The binder covered a patch of loops on PhiA, a cell wall protein from Clonostachys. On one side, a valine and a nearby tyrosine offered nonpolar surface among polar neighbours. On the other, a lysine and a pair of alanines led toward a loop of arginine, proline and glycine.

The target's sequence was: MKFELSISLLTAAASVAAAPTGSSTFKVKAVAAGSAIDSKTFNAAQNNIYLALAGQNAVCQNGSQDDATFYIRDGQLFLYATKAAPQQLYADRSGMGQGKLGYIRPGQNPPKNAELTGWSVDESGNLNLSGAGFIACPGTDAWSVWVNAGVSQPAGNSGCVPVVAEVVDDGHPLSCYYSESS

The starting design, a three-helix minibinder of 69 residues, was: QEEINLPMNDEDWDEFDKYMVDYMKEKGLIDEDVGKDESVDEVLDQHISKLSFKDIKRLHQQYQKKRAQ

A model of the two together, with the target as the first chain:
Amino acid sequence: MKFELSISLLTAAASVAAAPTGSSTFKVKAVAAGSAIDSKTFNAAQNNIYLALAGQNAVCQNGSQDDATFYIRDGQLFLYATKAAPQQLYADRSGMGQGKLGYIRPGQNPPKNAELTGWSVDESGNLNLSGAGFIACPGTDAWSVWVNAGVSQPAGNSGCVPVVAEVVDDGHPLSCYYSESS
Amino acid sequence: QEEINLPMNDEDWDEFDKYMVDYMKEKGLIDEDVGKDESVDEVLDQHISKLSFKDIKRLHQQYQKKRAQ
Repeated sequence: MKFELSISLLTAAASVAAAPTGSSTFKVKAVAAGSAIDSKTFNAAQNNIYLALAGQNAVCQNGSQDDATFYIRDGQLFLYATKAAPQQLYADRSGMGQGKLGYIRPGQNPPKNAELTGWSVDESGNLNLSGAGFIACPGTDAWSVWVNAGVSQPAGNSGCVPVVAEVVDDGHPLSCYYSESS
Repeated sequence: QEEINLPMNDEDWDEFDKYMVDYMKEKGLIDEDVGKDESVDEVLDQHISKLSFKDIKRLHQQYQKKRAQ
């Protein structure tokens, strides 16, 4: 049986220093050894979170930004913006949502069963939702990122892999408005 | 078609914020007297939801075209 591919690289990921929590700004690096998305940073576009997306089409201070910057406040996860109410992440781990990860603008309603709170960075420096990690599912132009809700093929997506979400401090964050689907 | 993405320092970004507030007043989305005793940041925090992302993107491109002249 073929059992050799997975285990040895997981132990190396634990050596990464913990990132600060709270109002600090950060990027999220995917740890998914052996996958096409290993070491890619989270992108935010079209109300979704992706990996390996070529462009976000965000409106950013100081030109283009190819990945997303986040912060946590009071257990809530936001996309960084300095000059307007920030876009807020939600997760829908209900049977309908199956771990759906997305974001909304102020005044928009998330899905009925969405979770807005429970976000933290653990002592290993990894982003989580009440202890849950992530999976990433390959798509046409990028991989979609989901919260792990115990569903291996969320919304029928195949080929998904677990992702450890390593927080990396962003000392020079750009203020952005991230794209939304119409 | 190529978007215009000239660099924007903090003052340029502040000016873009004012451009968005002025647009909202022009279109009647907010009253003309909004922001008399508030910063642009405070006005946007209260009212930016009245603009869609498509609106913000369009306004940003219009502002960038203005700057490129």

Every verdict on binding came from a computed assessment of a predicted structure, and nothing was measured.

In the starting model, helices 1 and 3 of the binder lay against the target's V59 and Y177, while helix 2 ran along the target's K83, A84 and A85. Each mutant was made from the incumbent, the best binder design up to that point.

The first mutation was D45Q, in helix 2, where the aspartate had hydrogen-bonded to the backbone of the target's A85. It appeared beneficial to predicted binding, and the mutant became the incumbent. The glutamine rested against the target's P106 instead, and the binder's W13 lost contact with the target's K83. A longer, neutral side chain may have reached the proline more comfortably, although this exchange of contacts did not obviously amount to a gain.

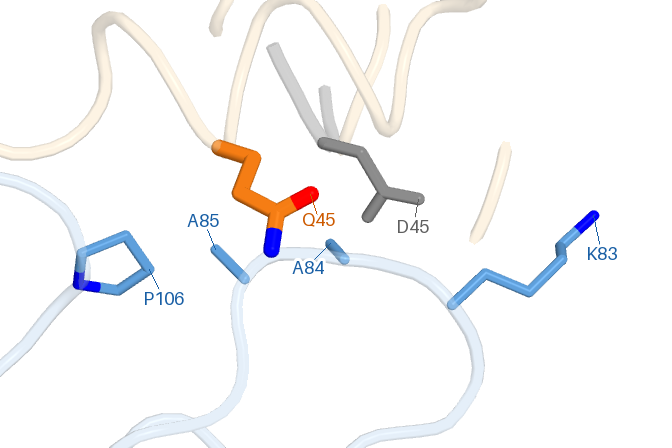
D45Q is shown with the old side chain in gray, the new one in orange, and the target's K83, A84, A85 and P106 in blue. In every panel, a dashed line is a polar contact in that particular model; some don't hold up in repeat predictions, and the text doesn't count them.

Next came L6I/H47Y/K65R. The binder's L6, in the N-terminal loop, had only grazed the target's Q61, while its H47 in helix 2 and K65 in helix 3 had no lasting contact with PhiA. For this mutant, binding was predicted to improve, and all three mutations were carried forward. The isoleucine still just brushed the same glutamine, and the other two stayed off the target. The contacts therefore did not explain the gain, and no single mutation could be credited.

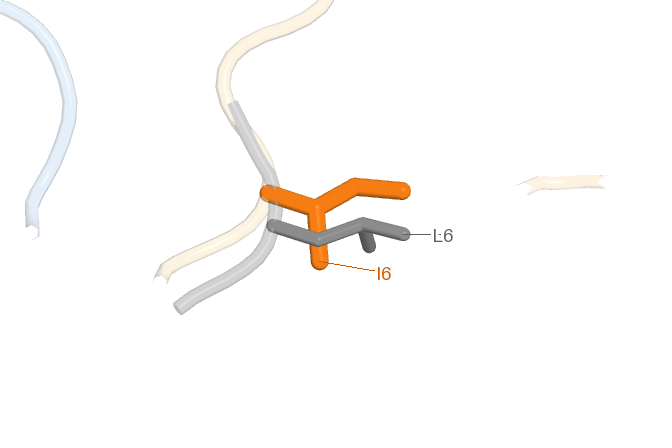
L6I is shown with no target residue near enough to be drawn.

P7F/D10Y/W13F altered the same loop and helix 1. The proline had skimmed the target's Q61 and N62, and the aspartate had hydrogen-bonded to that Q61. The tryptophan had lain against the target's V59, C60, Q61, S175 and Y177, with a hydrogen bond to the serine. With these mutations, expected affinity fell steeply, and the incumbent stood. The mutant could not be placed reliably on the target. Losing the tryptophan's broad contact was a plausible cause, but either of the other changes could have contributed.

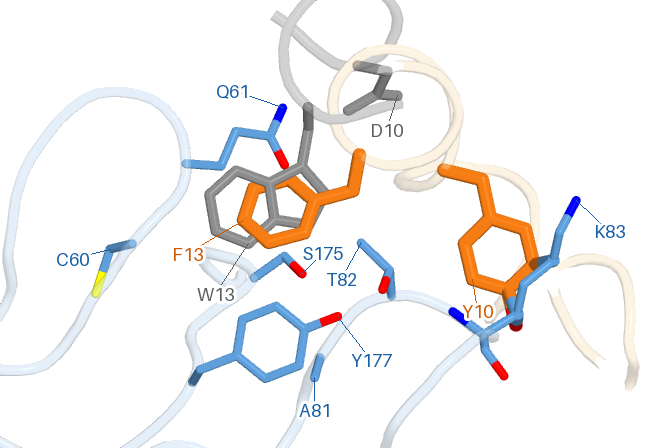
W13F and D10Y are shown with target residues including C60, Q61, K83, S175 and Y177.

D17E lengthened an acidic side chain in helix 1 that had hydrogen-bonded to the target's Y177. The change looked favourable for modelled binding and joined the incumbent. The glutamate bonded to the same tyrosine, so the gain involved no new partner. Its extra methylene may have let the carboxylate meet the hydroxyl with better geometry.

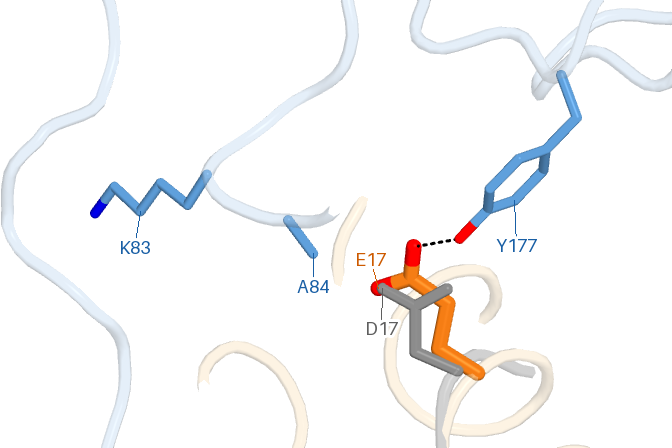
D17E is shown beside the target's K83, A84 and Y177.

W13Y changed only the helix 1 tryptophan, which had bridged the target's V59–Q61 stretch and its S175 and Y177. For this mutant, computed binding deteriorated sharply, and the tryptophan stayed. The tyrosine still touched the target's Q61, S175 and Y177, but lost V59, C60 and the hydrogen bond to S175. Elsewhere, the binder's D14 and Q45 gained contacts, while its D41, I48 and S49 lost theirs with the target's A84, A85 and G107, respectively. A phenol probably could neither span both loops as the indole had nor put its hydrogen-bond donor in the same place.

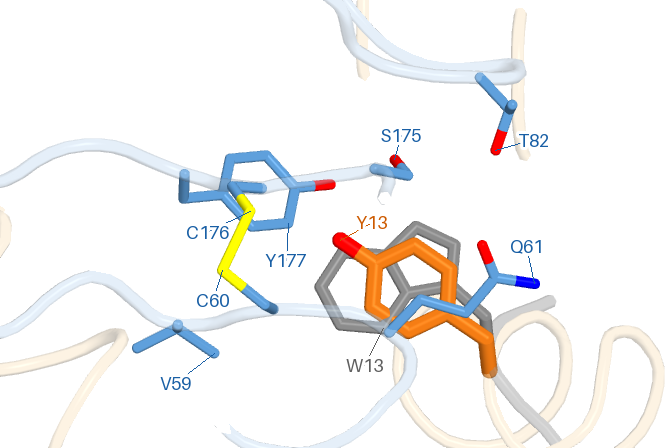
W13Y is shown among target residues including V59, C60, Q61, S175 and Y177.

L51D lay in the loop between helices 2 and 3, where the leucine's backbone had hydrogen-bonded to the target's R105. With aspartate there, predicted affinity dropped heavily, and the mutation was discarded. No trustworthy placement of the binder emerged. An acid near an arginine might have seemed attractive, but the existing bond belonged to the main chain. The leucine side chain may have braced the loop against the binder's own helices, a job ill suited to a charged group.

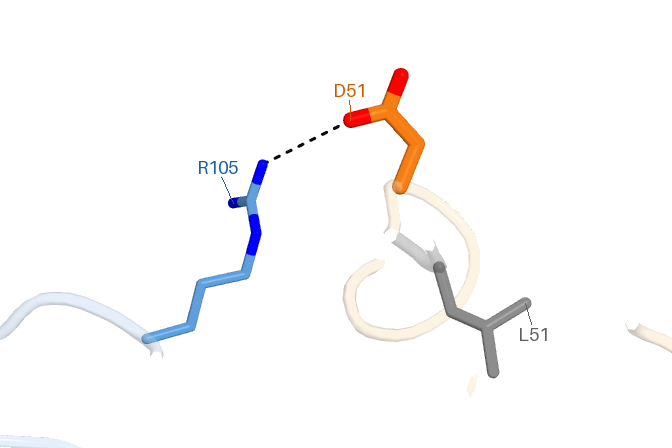
L51D is shown with the target's R105.

D41L replaced a helix 2 aspartate that had sat against the target's K83 and A84. It appeared detrimental to binding in the model and was not kept. The leucine touched the same residues, although the binder's S49 came away from the target's G107. A negative charge near the lysine may have been useful even without a defined salt bridge, and leucine could not supply it.

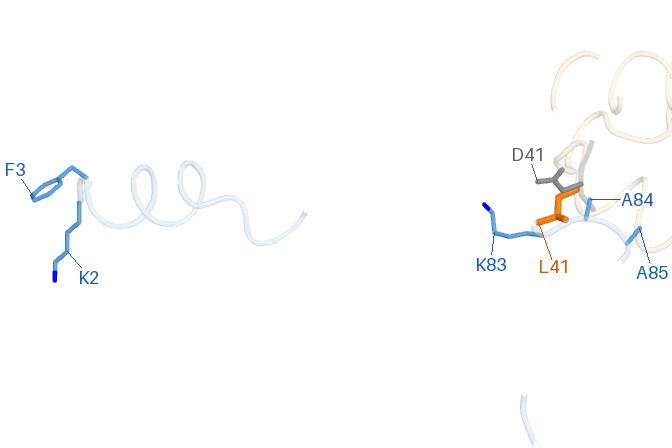
D41L is shown with the target's K2, F3, K83, A84 and A85.

F53W enlarged the helix 3 ring that had nestled against the target's V59 and its stretch from Y177 to E180. For this mutant, binding was predicted to weaken, so the phenylalanine remained. The tryptophan kept all those neighbours, but the binder's K57 left the target's V59 and hydrogen-bonded to the target's N57. The site seemed to admit the larger ring, perhaps at the price of a poorer fit around the valine.

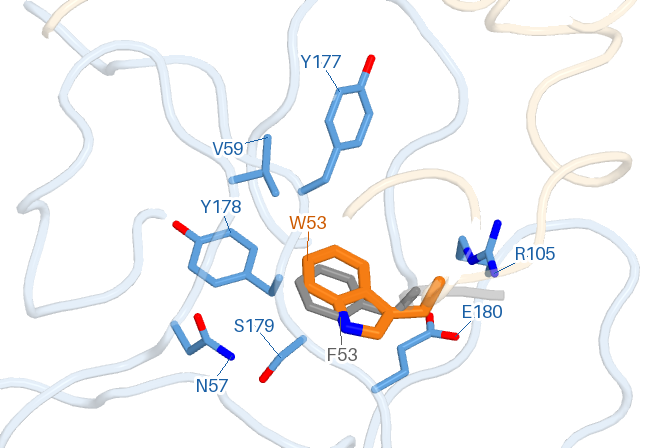
F53W is shown with the target's N57, V59, R105 and Y177 through E180.

M8H fell in the N-terminal loop, where the methionine had leaned on the target's Q61 and shared a main-chain hydrogen bond with it. With this mutation, expected affinity decreased greatly, and the incumbent was retained. The histidine touched and hydrogen-bonded to the target's N62 instead, and the binder shifted. Its N5, F16 and I48 lost the target's G63, V59 and P106, respectively. Methionine had probably helped hold the loop in a position compatible with the rest of the interface.

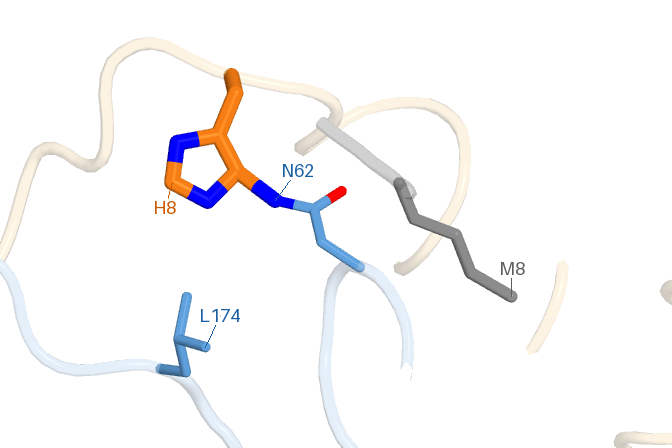
M8H is shown near the target's N62 and L174, with the old binder superimposed on the new pose.

Q45D restored the starting residue in helix 2, where the glutamine by now only brushed the target's A85 and P106. The reversal appeared essentially inconsequential for predicted binding, and the incumbent kept its glutamine. The aspartate regained its hydrogen bond to the backbone of the target's A85 and touched the adjacent A84. Glutamine's earlier advantage may thus have depended on the surrounding sequence, which had since changed.

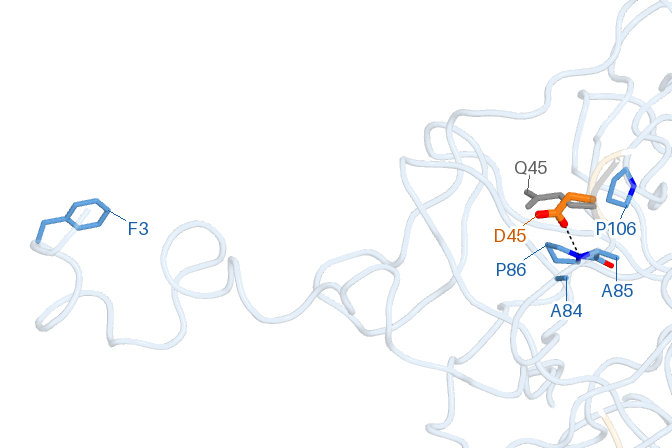
Q45D is shown with the target's F3, A84, A85, P86 and P106.

Y47F removed the hydroxyl from a helix 2 tyrosine that had no regular partner on PhiA. For this mutant, modelled binding persisted about unchanged, and the tyrosine was left in place. The phenylalanine also stayed clear of the target, suggesting that the hydroxyl mattered little.

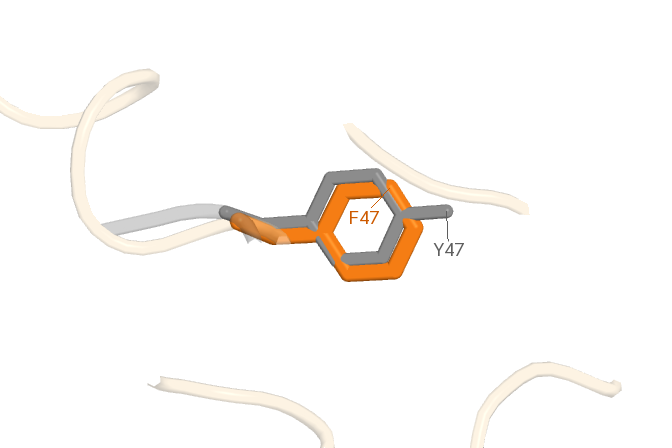
Y47F is shown without target residues, none being close enough to draw.

F53I put a branched aliphatic side chain in place of the helix 3 ring that had lain against the target's V59 and Y177 through E180. With isoleucine, computed affinity fell a long way, and the mutant was dropped. Of those target residues it retained only E180, while picking up R105. The binder's K57 gained a hydrogen bond to the target's N57, but the binder's F16, I48 and S49 all lost contacts. Together with F53W, this suggested a site suited to a flat ring of phenylalanine's size, where extra bulk cost less than losing the ring.

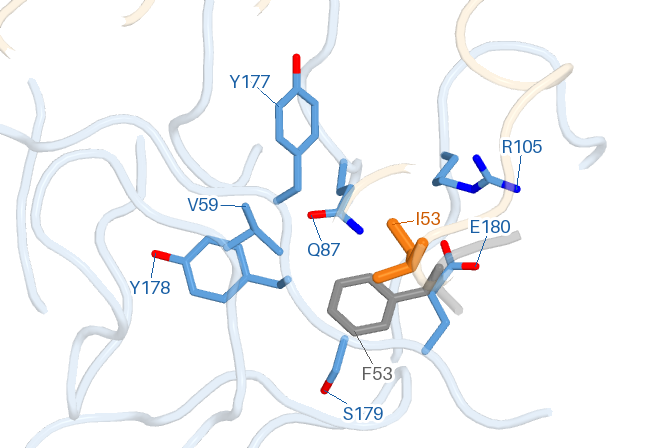
F53I is shown with the target's V59, Q87, R105 and Y177 through E180.

E42W exchanged a helix 2 glutamate that had made no persistent contact with the target. It seemed to make little difference to predicted binding and was not adopted. The tryptophan found no stable partner either, so its large nonpolar surface presumably went unused.

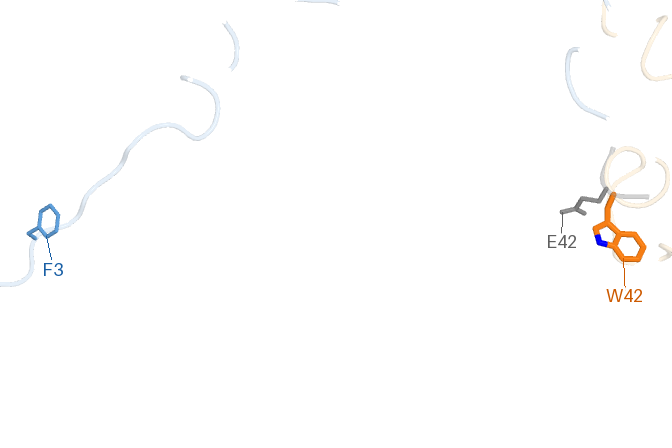
E42W is shown with the target's F3.

E17K/D41K/E42K reversed three charges across helices 1 and 2. The binder's E17 had hydrogen-bonded to the target's Y177, its D41 had touched the target's K83 and A84, and its E42 had been free of the interface. For this mutant, predicted binding deteriorated severely, and the acids stayed. No dependable bound arrangement was found. Repulsion from the target's K83 and loss of the acceptor for the tyrosine hydroxyl were both reasonable explanations, but the effects could not be separated.

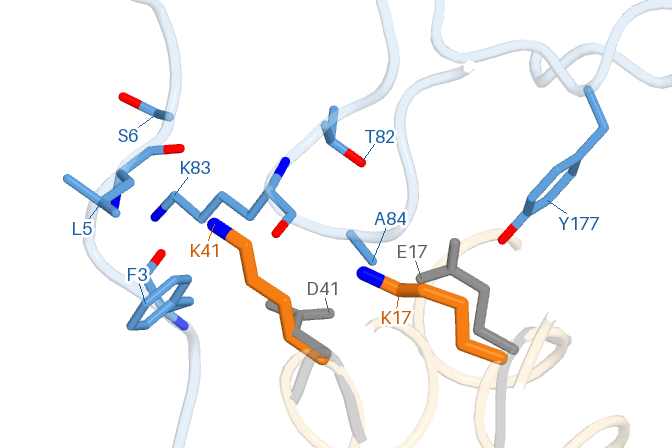
E17K and D41K are shown with the mutant overlaid on the earlier design's pose, near target residues including F3, K83, A84 and Y177.

M8T placed a short, beta-branched residue where the loop methionine had met the target's Q61 through both packing and a backbone hydrogen bond. With threonine, affinity was expected to decrease sharply, and the methionine was kept. The new residue made no sustained contact, and the binder's N5, D41 and I48 parted from the target's G63, A84 and A85, respectively. As with histidine, the pairing with the target's Q61 disappeared, suggesting that it relied on a long, flexible, nonpolar side chain.

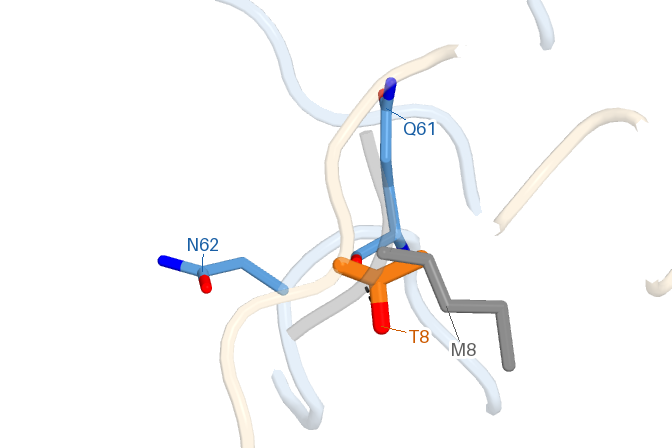
M8T is shown beside the target's Q61 and N62.

S39W changed a serine in the loop leading into helix 2, which had not engaged the target consistently. It appeared harmful to modelled binding, and the incumbent stood. The tryptophan gained no lasting contact, while the binder's D41, I48 and S49 lost the target's A84, P106 and G107, respectively. Serine often caps the start of a helix, so replacing it may have unsettled helix 2.

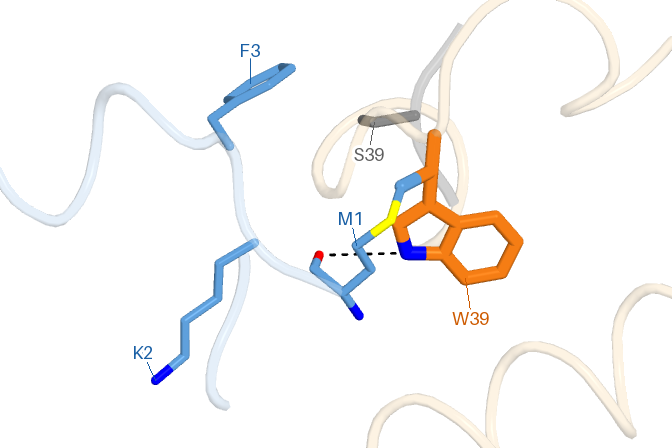
S39W is shown with the target's M1, K2 and F3.

The best design overall was therefore L6I/D17E/D45Q/H47Y/K65R. It was predicted to bind far better than the starting design, and its interface was modelled with confidence.

Its sequence was: QEEINIPMNDEDWDEFEKYMVDYMKEKGLIDEDVGKDESVDEVLQQYISKLSFKDIKRLHQQYQRKRAQ

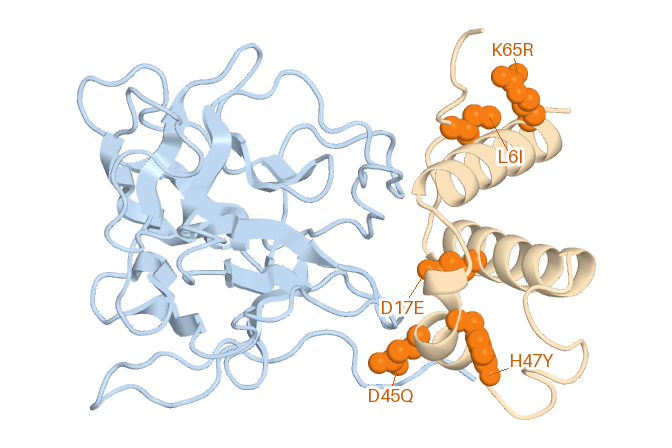
The whole final complex is shown with the target in pale blue, the binder in pale orange, and the side chains that differ from the start as orange spheres.

The predictions favoured a binder anchored by two aromatic residues around the target's V59 and Y177: tryptophan at binder position 13, spanning the loops and hydrogen-bonding to the target's S175, and phenylalanine at position 53. The binder's F16, M20, I56, K57 and H60 completed that patch, though none was varied. At its edge, glutamate was preferred to aspartate at binder position 17 as a partner for the target's tyrosine.

On the flanks, the models favoured keeping the binder's M8 and L51, whose nonpolar side chains probably supported backbone hydrogen bonds to the target's Q61 and R105. They also preferred aspartate at binder position 41, beside the target's K83, and serine at 39, ahead of the helix that presented the binder's L44, I48 and S49. Binder positions 42, 45 and 47 tolerated the single changes tried in the final background. The changes to avoid, by these predictions, were resizing either aromatic anchor, putting polar residues at binder positions 8 or 51, adding bulk just before helix 2, and making the binder's acidic positions 17, 41 and 42 positive together.